# Substitutions in a minibinder against a GNAT family N-acetyltransferase

The target is a GNAT family N-acetyltransferase from Actinomycetes.

Target sequence: MTVSLAPMPASALAAWVRVQRAAYISDRMRAGDDEAAATRTADASYETYFPDGSPAAGHDVLSVLDGGRPVGSLWLGPHPSDLDGVWWVWDVQIDAAERGRGLGRAAMLLAESHVRSRGGSALALNVFGFNTPARALYASLGYEPTALQLRKPL

Starting binder: SRRRLRKALERMQLMLWIMFQILFRPEDDGEVDAAADEAEQVADEIEAESPDLVEDVKIFRDFIKAAKKGDAKKAYKAYAKLRKRVRELAKQL

The predicted pose of the binder on its target:
């Protein structure tokens, strides 16, 4: 297994953006928006982060490669609050057929090296509480909570 | 002073974090109105504690209004505007 990162080619980026936009619309509708509202939000978001179809300044969309073959994607960019030197994992995905091979761990280690080589001092992310495998992975890589959102059913 | 600037930066970054959470909220655990009410309370607290941030708090309130109306374009514009001001303040540190 020889895992590497490379800039996503422009042709692959267009398809990737289409898939991500559709997933975002689906998520907004699941959260209560009607389709028109979800679409307006998606358009505003994707115009912001992909002006003219290319990543906004400071945003990198990378292919995760195994022996040169695409097996996933990684979207890195500035921390949403512009914390100095802090990068954010905007999205990380390993193709479903490739999961269970340690590729997620490899991708995160490569993301850290990518950020470090560009002068970043930290890499941060959000993970849902129900996502036990991702939480375990990030803890094993040394990520620690900076905030916790907690709920107790009554 | 440097401490005063750092404190101002932290408050502006808190406002940005709240904006981001509202914009990137695919979860359905609360209505936009509830998040907006909480954000308005934060705006009131920052304005009372940091009169030098009145313009930044105004941008934050413009965001809250846009978010409540479902005006995503206006909401993202306000977010971008405050991000620019945060980057400019951070350079002074």
């Amino acid at each position: 297994m020889t895992v590497s990162l490379a800039p996503m080619p422009a042709s692959a980026l267009a398809a990737w953006v289409r898939v991500q936009r559709a997933a975002y619309i689906s998520d907004r509708m699941r959260a209560g928006d009607d389709e028109a509202a979800a679409t307006r939000t998606a358009d505003a978001s994707y115009e912001t982060y992909f002006p003219d179809g290319s990543p906004a300044a400071g945003h990198d969309v990378l292919s995760v490669l195994d022996g040169g073959r695409p097996v996933g994607s990684l979207w890195l960019g500035p921390h949403p609050s512009d914390l100095d030197g802090v990068w954010w994992v905007w999205d990380v995905q390993i193709d479903a057929a490739e999961r269970g091979r340690g590729l997620g761990r490899a991708a995160m280690l490569l993301a850290e090296s990518h950020v470090r080589s560009r002068g970043g001092s930290a890499l941060a992310l959000n993970v849902f509480g129900f996502n036990t495998p991702a939480r375990a992975l990030y803890a094993s890589l040394g990520y620690e909570p900076t905030a916790l959102q907690l709920r107790k059913p009554l | 002073s440097r401490r005063r600037l750092r404190k101002a930066l932290e408050r502006m970054q808190l406002m940005l974090w709240i904006m981001f959470q509202i914009l990137f909220r695919p979860e359905d655990d609360g209505e936009v109105d509830a998040a907006a009410d909480e954000a308005e309370q934060v705006a009131d607290e920052i304005e009372a504690e940091s009169p030098d941030l009145v313009e930044d708090v105004k941008i934050f309130r413009d965001f809250i209004k846009a978010a409540k109306k479902g005006d995503a374009k206006k909401a993202y514009k306000a977010y971008a505007k405050l991000r620019k001001r945060v980057r400019e303040l951070a350079k002074q540190l």

All structures and binding effects here are computed, not measured, and may be mistaken.

## F24L, D28Q and V86H

What do F24L in helix 1, D28Q in the following loop and V86H in helix 4 do to the starting binder?

Prediction: Binding is much weaker, so the starting binder remains the parent sequence. Its Phe24 rests against target Tyr49 and Trp90, while its Asp28 and Val86 only graze the target. The mutant has no reliable placement, and the loss cannot be assigned to one substitution.

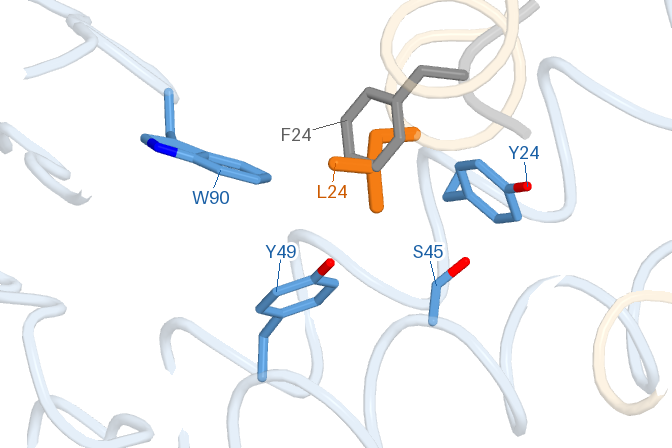
F24L beside target Tyr24, Ser45, Tyr49 and Trp90, with the old side chain gray, the new one orange and target residues blue. In every panel, a dashed line is a polar contact in that particular model; some don't hold up in repeat predictions, and the text doesn't count them.

## E27N and A72R

How does the binder fare with E27N in the loop and A72R in helix 4?

Prediction: Modelled binding weakens sharply, and both are dropped. Binder Ala72 sits against target Thr41, where a long arginine may not fit. Binder Glu27, which brushes target Ala31 and Phe128, also loses its charge, so either change could matter.

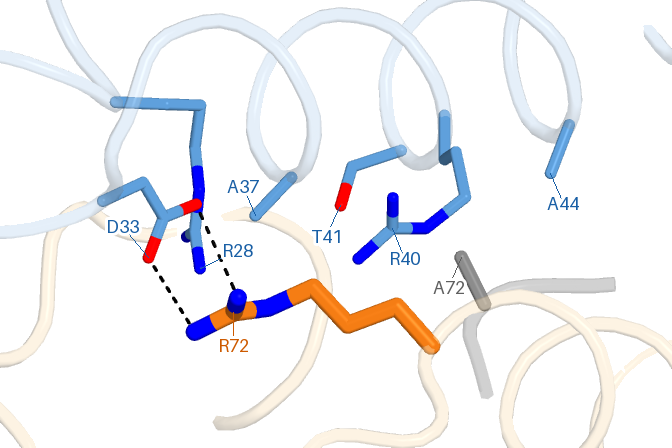
A72R among target Arg28, Asp33, Ala37, Arg40, Thr41 and Ala44.

## Y79W

What happens when Y79W exchanges aromatic side chains in helix 4?

Prediction: The mutant is expected to bind more weakly, so tyrosine stays. Binder Tyr79 hydrogen-bonds to the backbone of target Pro80. Tryptophan is bulkier and lacks the hydroxyl, so it probably cannot reproduce that bond, although its placement is uncertain.

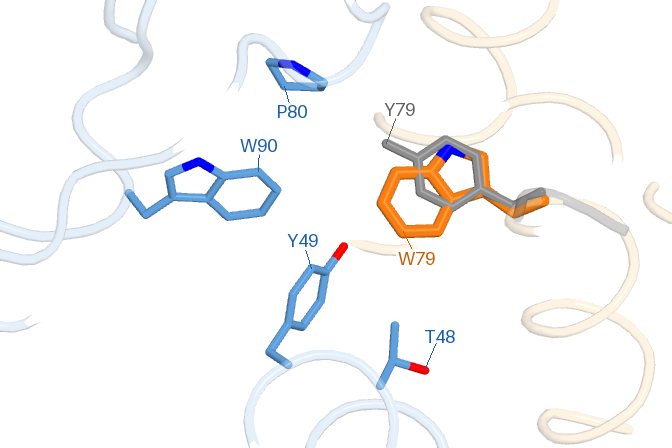
Y79W with target Thr48, Tyr49, Pro80 and Trp90.

## R25L

What is the effect of R25L in the loop after helix 1?

Prediction: Binding is stronger, and R25L enters the parent sequence. Binder Arg25 lightly touches target Arg28, so removing its positive charge may ease repulsion. Leucine makes no lasting contact itself, but binder Leu23 gains a backbone hydrogen bond to that same arginine.

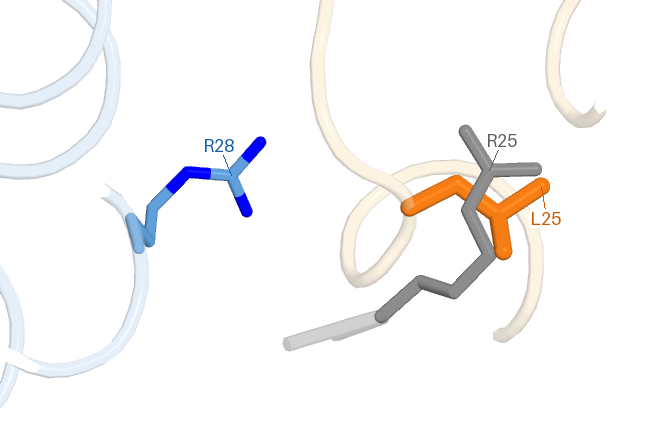
R25L next to target Arg28.

## L16F, L23M and G70R

What if L16F and L23M in helix 1 accompany G70R in the loop before helix 4?

Prediction: Computed binding is far weaker, leaving the parent sequence unchanged. Binder Leu16 lies against target Ser81, and binder Gly70 skirts target Arg40. Phenylalanine could crowd the serine, and the new arginine could repel Arg40. Binder Leu23 bonds through its backbone, which methionine retains, but no dependable complex shows whether the bond survives.

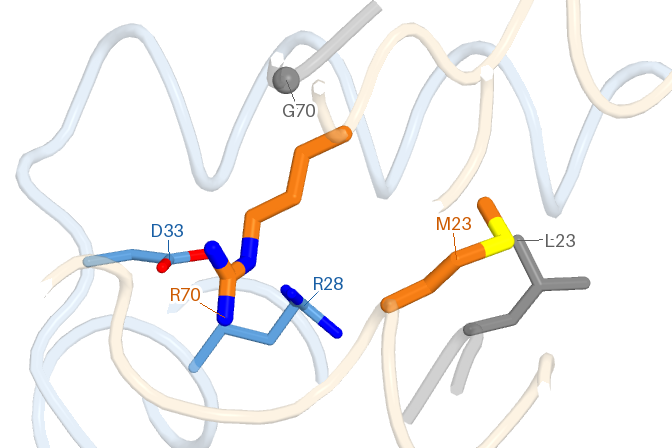
L23M and G70R overlaid on the parent pose, with target Arg28 and Asp33.

## Q13K

How does Q13K in helix 1 affect binding?

Prediction: This substitution alone makes predicted binding much weaker and is set aside. Binder Gln13 nestles against target Ser81 and Leu83, hydrogen-bonding to Ser81 through its own backbone and also to the backbone of target Asp82. Lysine might seem suited to this acidic loop, but the fit of glutamine's neutral amide appears to matter more than charge.

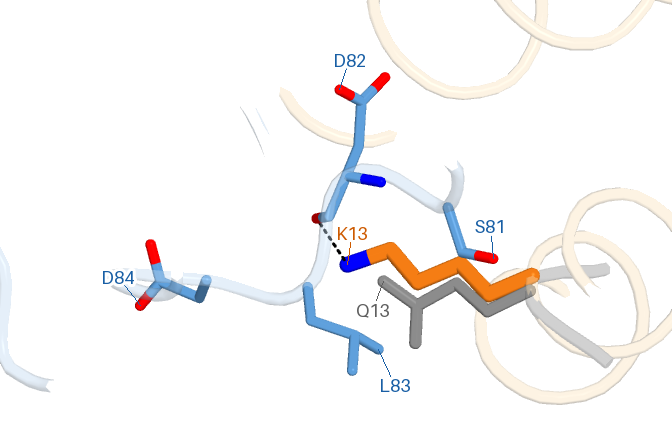
Q13K beside target Ser81, Asp82, Leu83 and Asp84.

## P26M and R87H

What follows from P26M in the loop and R87H in helix 4?

Prediction: Much weaker binding is expected, and neither is kept. Binder Pro26 contacts target Ala31, and binder Arg87 forms a salt bridge with target Asp82. Methionine may loosen the loop, while the shorter, mostly neutral histidine would probably lose the bridge.

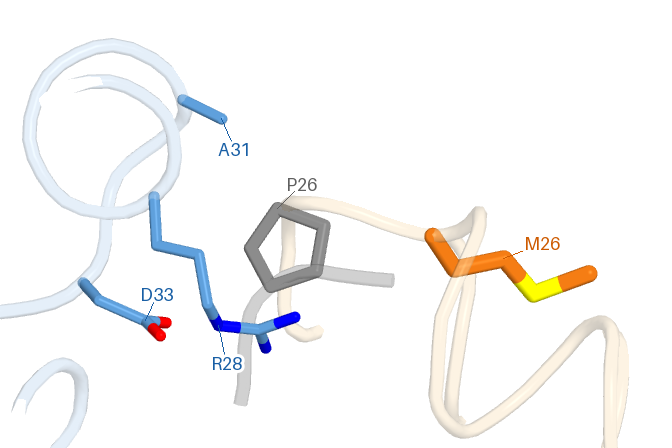
P26M superimposed on the parent pose, near target Arg28, Ala31 and Asp33.

## Q13T, L23Q and L25Q

How does a mutant with Q13T, L23Q and L25Q, in and just beyond helix 1, compare?

Prediction: It falls far below the parent sequence in modelled binding and is discarded. Threonine may be too short to reach across target residues 81 to 83 as binder Gln13 does. The new glutamines could also disturb the binder backbone that bonds to target Arg28, though the mutant's contacts are unresolved.

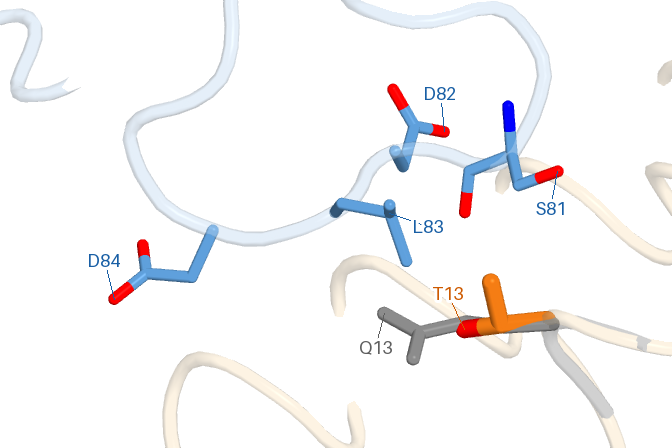
Q13T overlaid on the parent pose, with target Ser81, Asp82, Leu83 and Asp84.

## P26A, D28L and A72Q

What do the loop substitutions P26A and D28L do alongside A72Q in helix 4?

Prediction: They greatly weaken computed binding, so the parent sequence stands. Binder Asp28 has no persistent contact to lose, but Pro26 and Ala72 meet target Ala31 and Thr41, respectively. A more flexible loop or crowding at position 72 could explain the result.

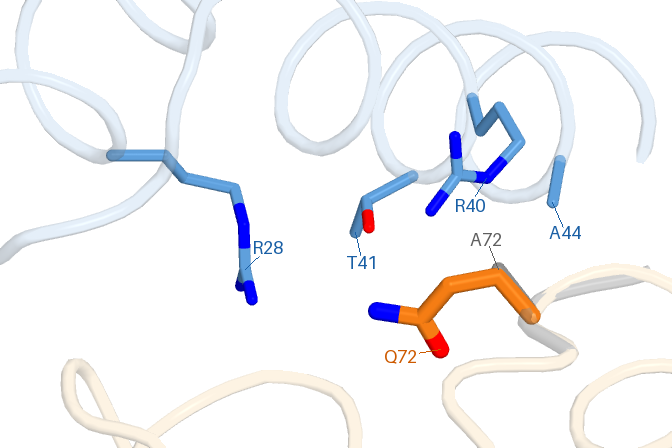
A72Q placed on the parent pose, among target Arg28, Arg40, Thr41 and Ala44.

## R83L and A90H

What happens when helix 4 carries R83L and A90H?

Prediction: Binding strengthens, and both join the parent sequence. Binder Arg83 gives up a salt bridge to target Asp82, which the leucine only grazes. However, where binder Ala90 has no regular partner, histidine hydrogen-bonds to the side chain and backbone of target Asp82 and lies against target Asp84. Elsewhere, binder Pro26 meets target Gly32, and binder Asp28 bonds to the backbone of target Asp34 despite their like charges. These gains may outweigh the lost bridge, but neither substitution is tested alone.

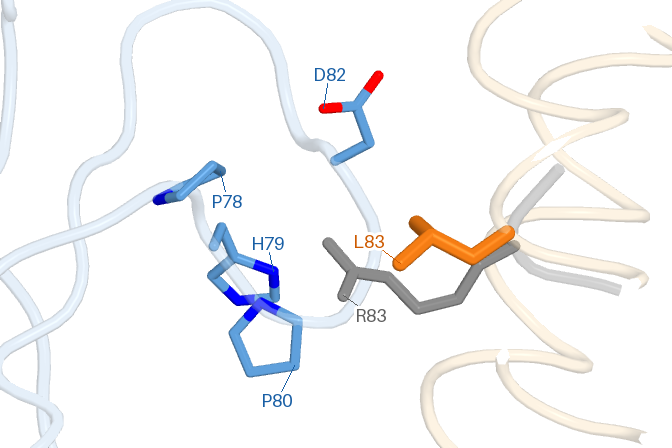
R83L with target Pro78, His79, Pro80 and Asp82.

## F20D, L23M and E27D

How do F20D and L23M in helix 1 combine with E27D in the loop?

Prediction: The mutant's expected binding is far weaker, and it is not retained. Binder Phe20 fits against target Pro80, Trp88 and Trp90, where burying a charged aspartate should be costly. Binder Glu27 now forms a salt bridge with target Arg40, which a shorter side chain may not reach.

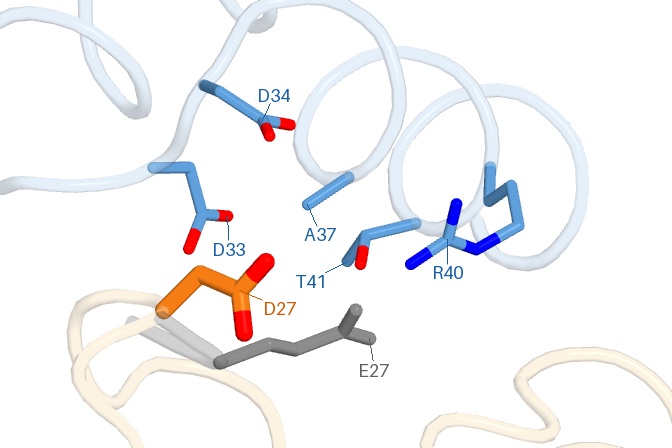
E27D overlaid on the parent pose, with target Asp33, Asp34, Ala37, Arg40 and Thr41.

## W17H, F20R and D28T

What about W17H and F20R in helix 1, with D28T in the loop?

Prediction: Binding weakens greatly, and none carries forward. Binder Trp17 leans on target His79 and Trp88, beside the patch covered by binder Phe20. A smaller histidine and a charged arginine probably cover this largely aromatic surface poorly. Threonine may also forfeit the bond to the backbone of target Asp34.

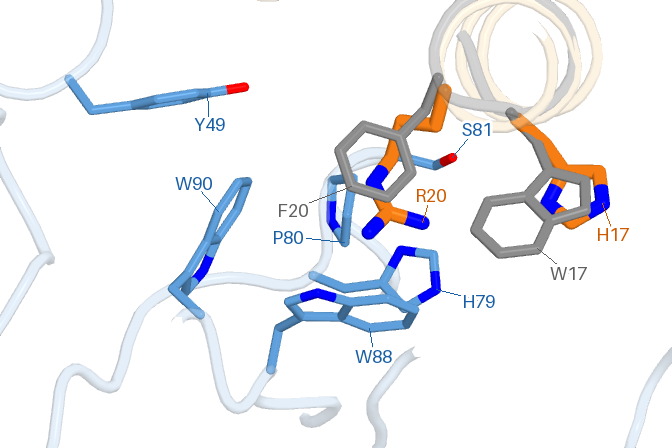
F20R and W17H placed on the parent pose, with target Tyr49, His79, Pro80, Ser81, Trp88 and Trp90.

## D29G, G70L and R87K

What comes of the loop substitutions D29G and G70L together with R87K in helix 4?

Prediction: Modelled binding is much weaker, so the parent sequence is kept. The binder shifts, and none of the new residues holds a contact. The salt bridge from binder position 87 to target Asp82 disappears even though lysine preserves the charge. Binder Trp17, Leu25 and Pro26 also lose contacts with target His79, Arg28 and Gly32, respectively. Which substitution drives the shift is unclear.

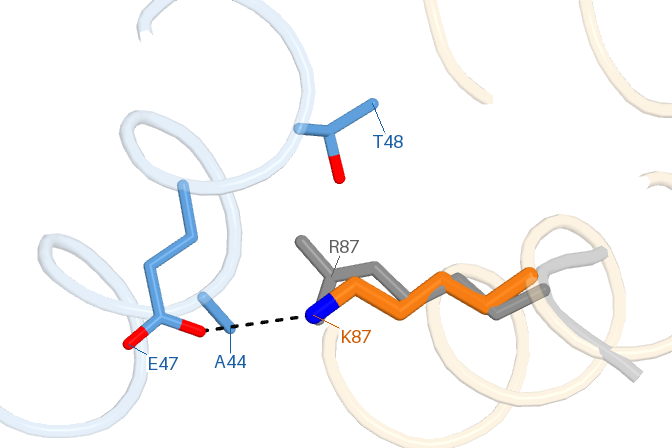
R87K with the parent binder laid onto the mutant's pose, near target Ala44, Glu47 and Thr48.

## F24I and V86A

How does the binder respond to F24I in helix 1 and V86A in helix 4?

Prediction: Its computed binding drops steeply, and both are left behind. In the current parent sequence, Phe24 meets target Asn126 and Phe128, while Val86 brushes target Ser81 and Asp82. The mutant docks differently, with its Ile24 on target Val19 and its Ala86 near target Arg69. These contacts do not explain why it moves.

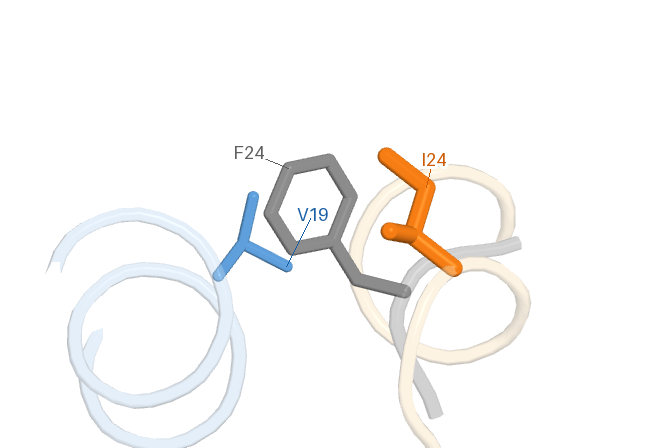
F24I and target Val19, with the parent binder laid onto the mutant's pose.

## L16K, Y76L and L83Y

What results from L16K in helix 1 with Y76L and L83Y in helix 4?

Prediction: Far weaker binding is expected, and the parent sequence stays. Binder Tyr76 spreads across target Ala44, Ser45, Thr48 and Tyr49, a helical face that leucine would probably cover less fully. A charge beside target Ser81 or extra bulk near target Pro80 could contribute too, but the mutant cannot be placed reliably.

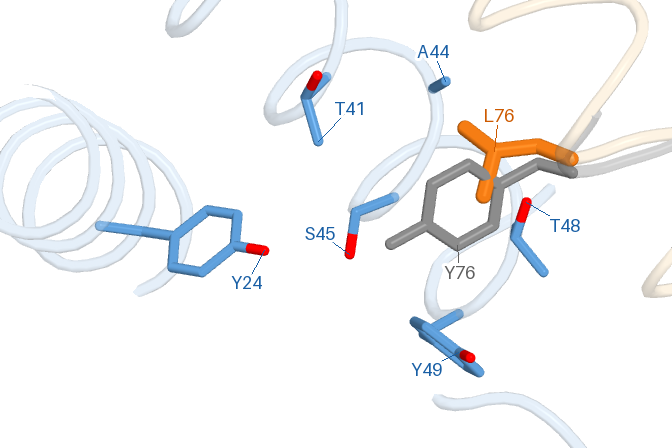
Y76L overlaid on the parent pose, with target Tyr24, Thr41, Ala44, Ser45, Thr48 and Tyr49.

## F24Q, D29G and H90K

What do F24Q in helix 1, D29G in the loop and H90K in helix 4 do together?

Prediction: Binding is stronger, and all three are kept. Binder Lys90 preserves histidine's bond to the backbone of target Asp82 and forms salt bridges with target Asp82 and Asp84, a plausible but unisolated source of the gain. Binder Gln24 trades phenylalanine's packing for light contact with target Tyr24 and Arg28. Binder position 29 still has no stable partner, while neighbouring Asp28 loses both a like-charge approach to target Asp33 and its bond to the backbone of target Asp34.

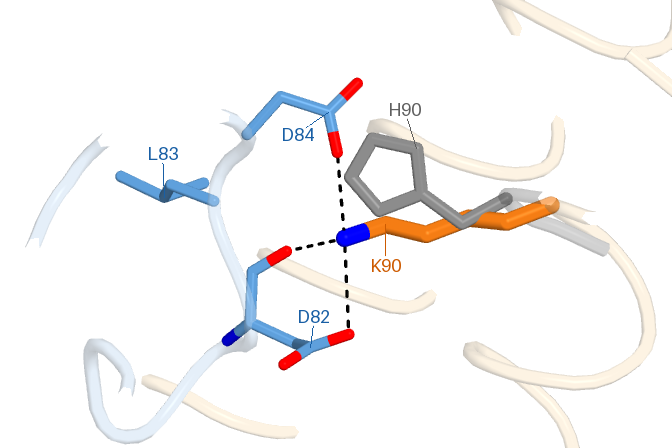
H90K beside target Asp82, Leu83 and Asp84.

## What does this target want from a binder?

The best design carries F24Q, R25L, D29G, R83L and A90K, and its predicted binding is much stronger than the starting binder's.

Final sequence: SRRRLRKALERMQLMLWIMFQILQLPEDGGEVDAAADEAEQVADEIEAESPDLVEDVKIFRDFIKAAKKGDAKKAYKAYAKLLKRVRELKKQL

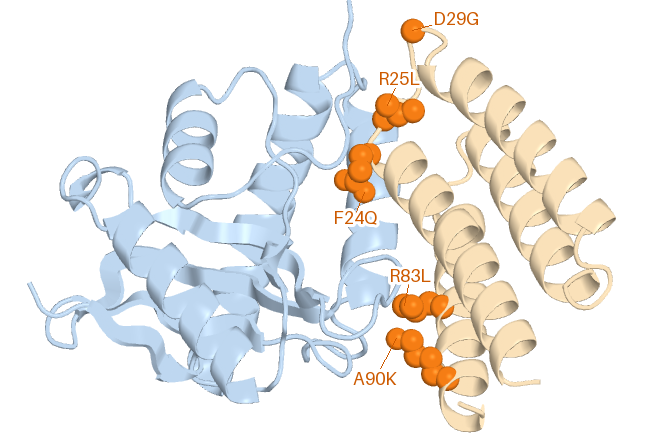
The final complex, with the target pale blue, the binder pale orange and side chains that differ from the start as orange spheres.

The predictions favor a binder that grips the target loop from His79 to Asp84 with helices 1 and 4. Binder Gln13 and Tyr79 supply hydrogen bonds to its backbone, Leu16 adds packing, and the long, positive Arg87 and Lys90 pair with its aspartates. Large aromatic side chains suit binder positions 17 and 20, over the target's Trp88 and Trp90 patch, and position 76, along the target helix from Ala44 to Tyr49.

Nearby, the predictions favor an uncharged binder residue 25 beside target Arg28, proline at 26, glutamate at 27 facing target Arg40, and small residues at 70 and 72. Binder position 24 need not be aromatic, nor position 83 charged.

The clearest things to avoid in the binder are lysine at 13, tryptophan at 79 and arginine at 25, each isolated by a single substitution. Charge at 20 and bulk at 70 or 72 also accompany much weaker predicted binding, though always alongside other changes.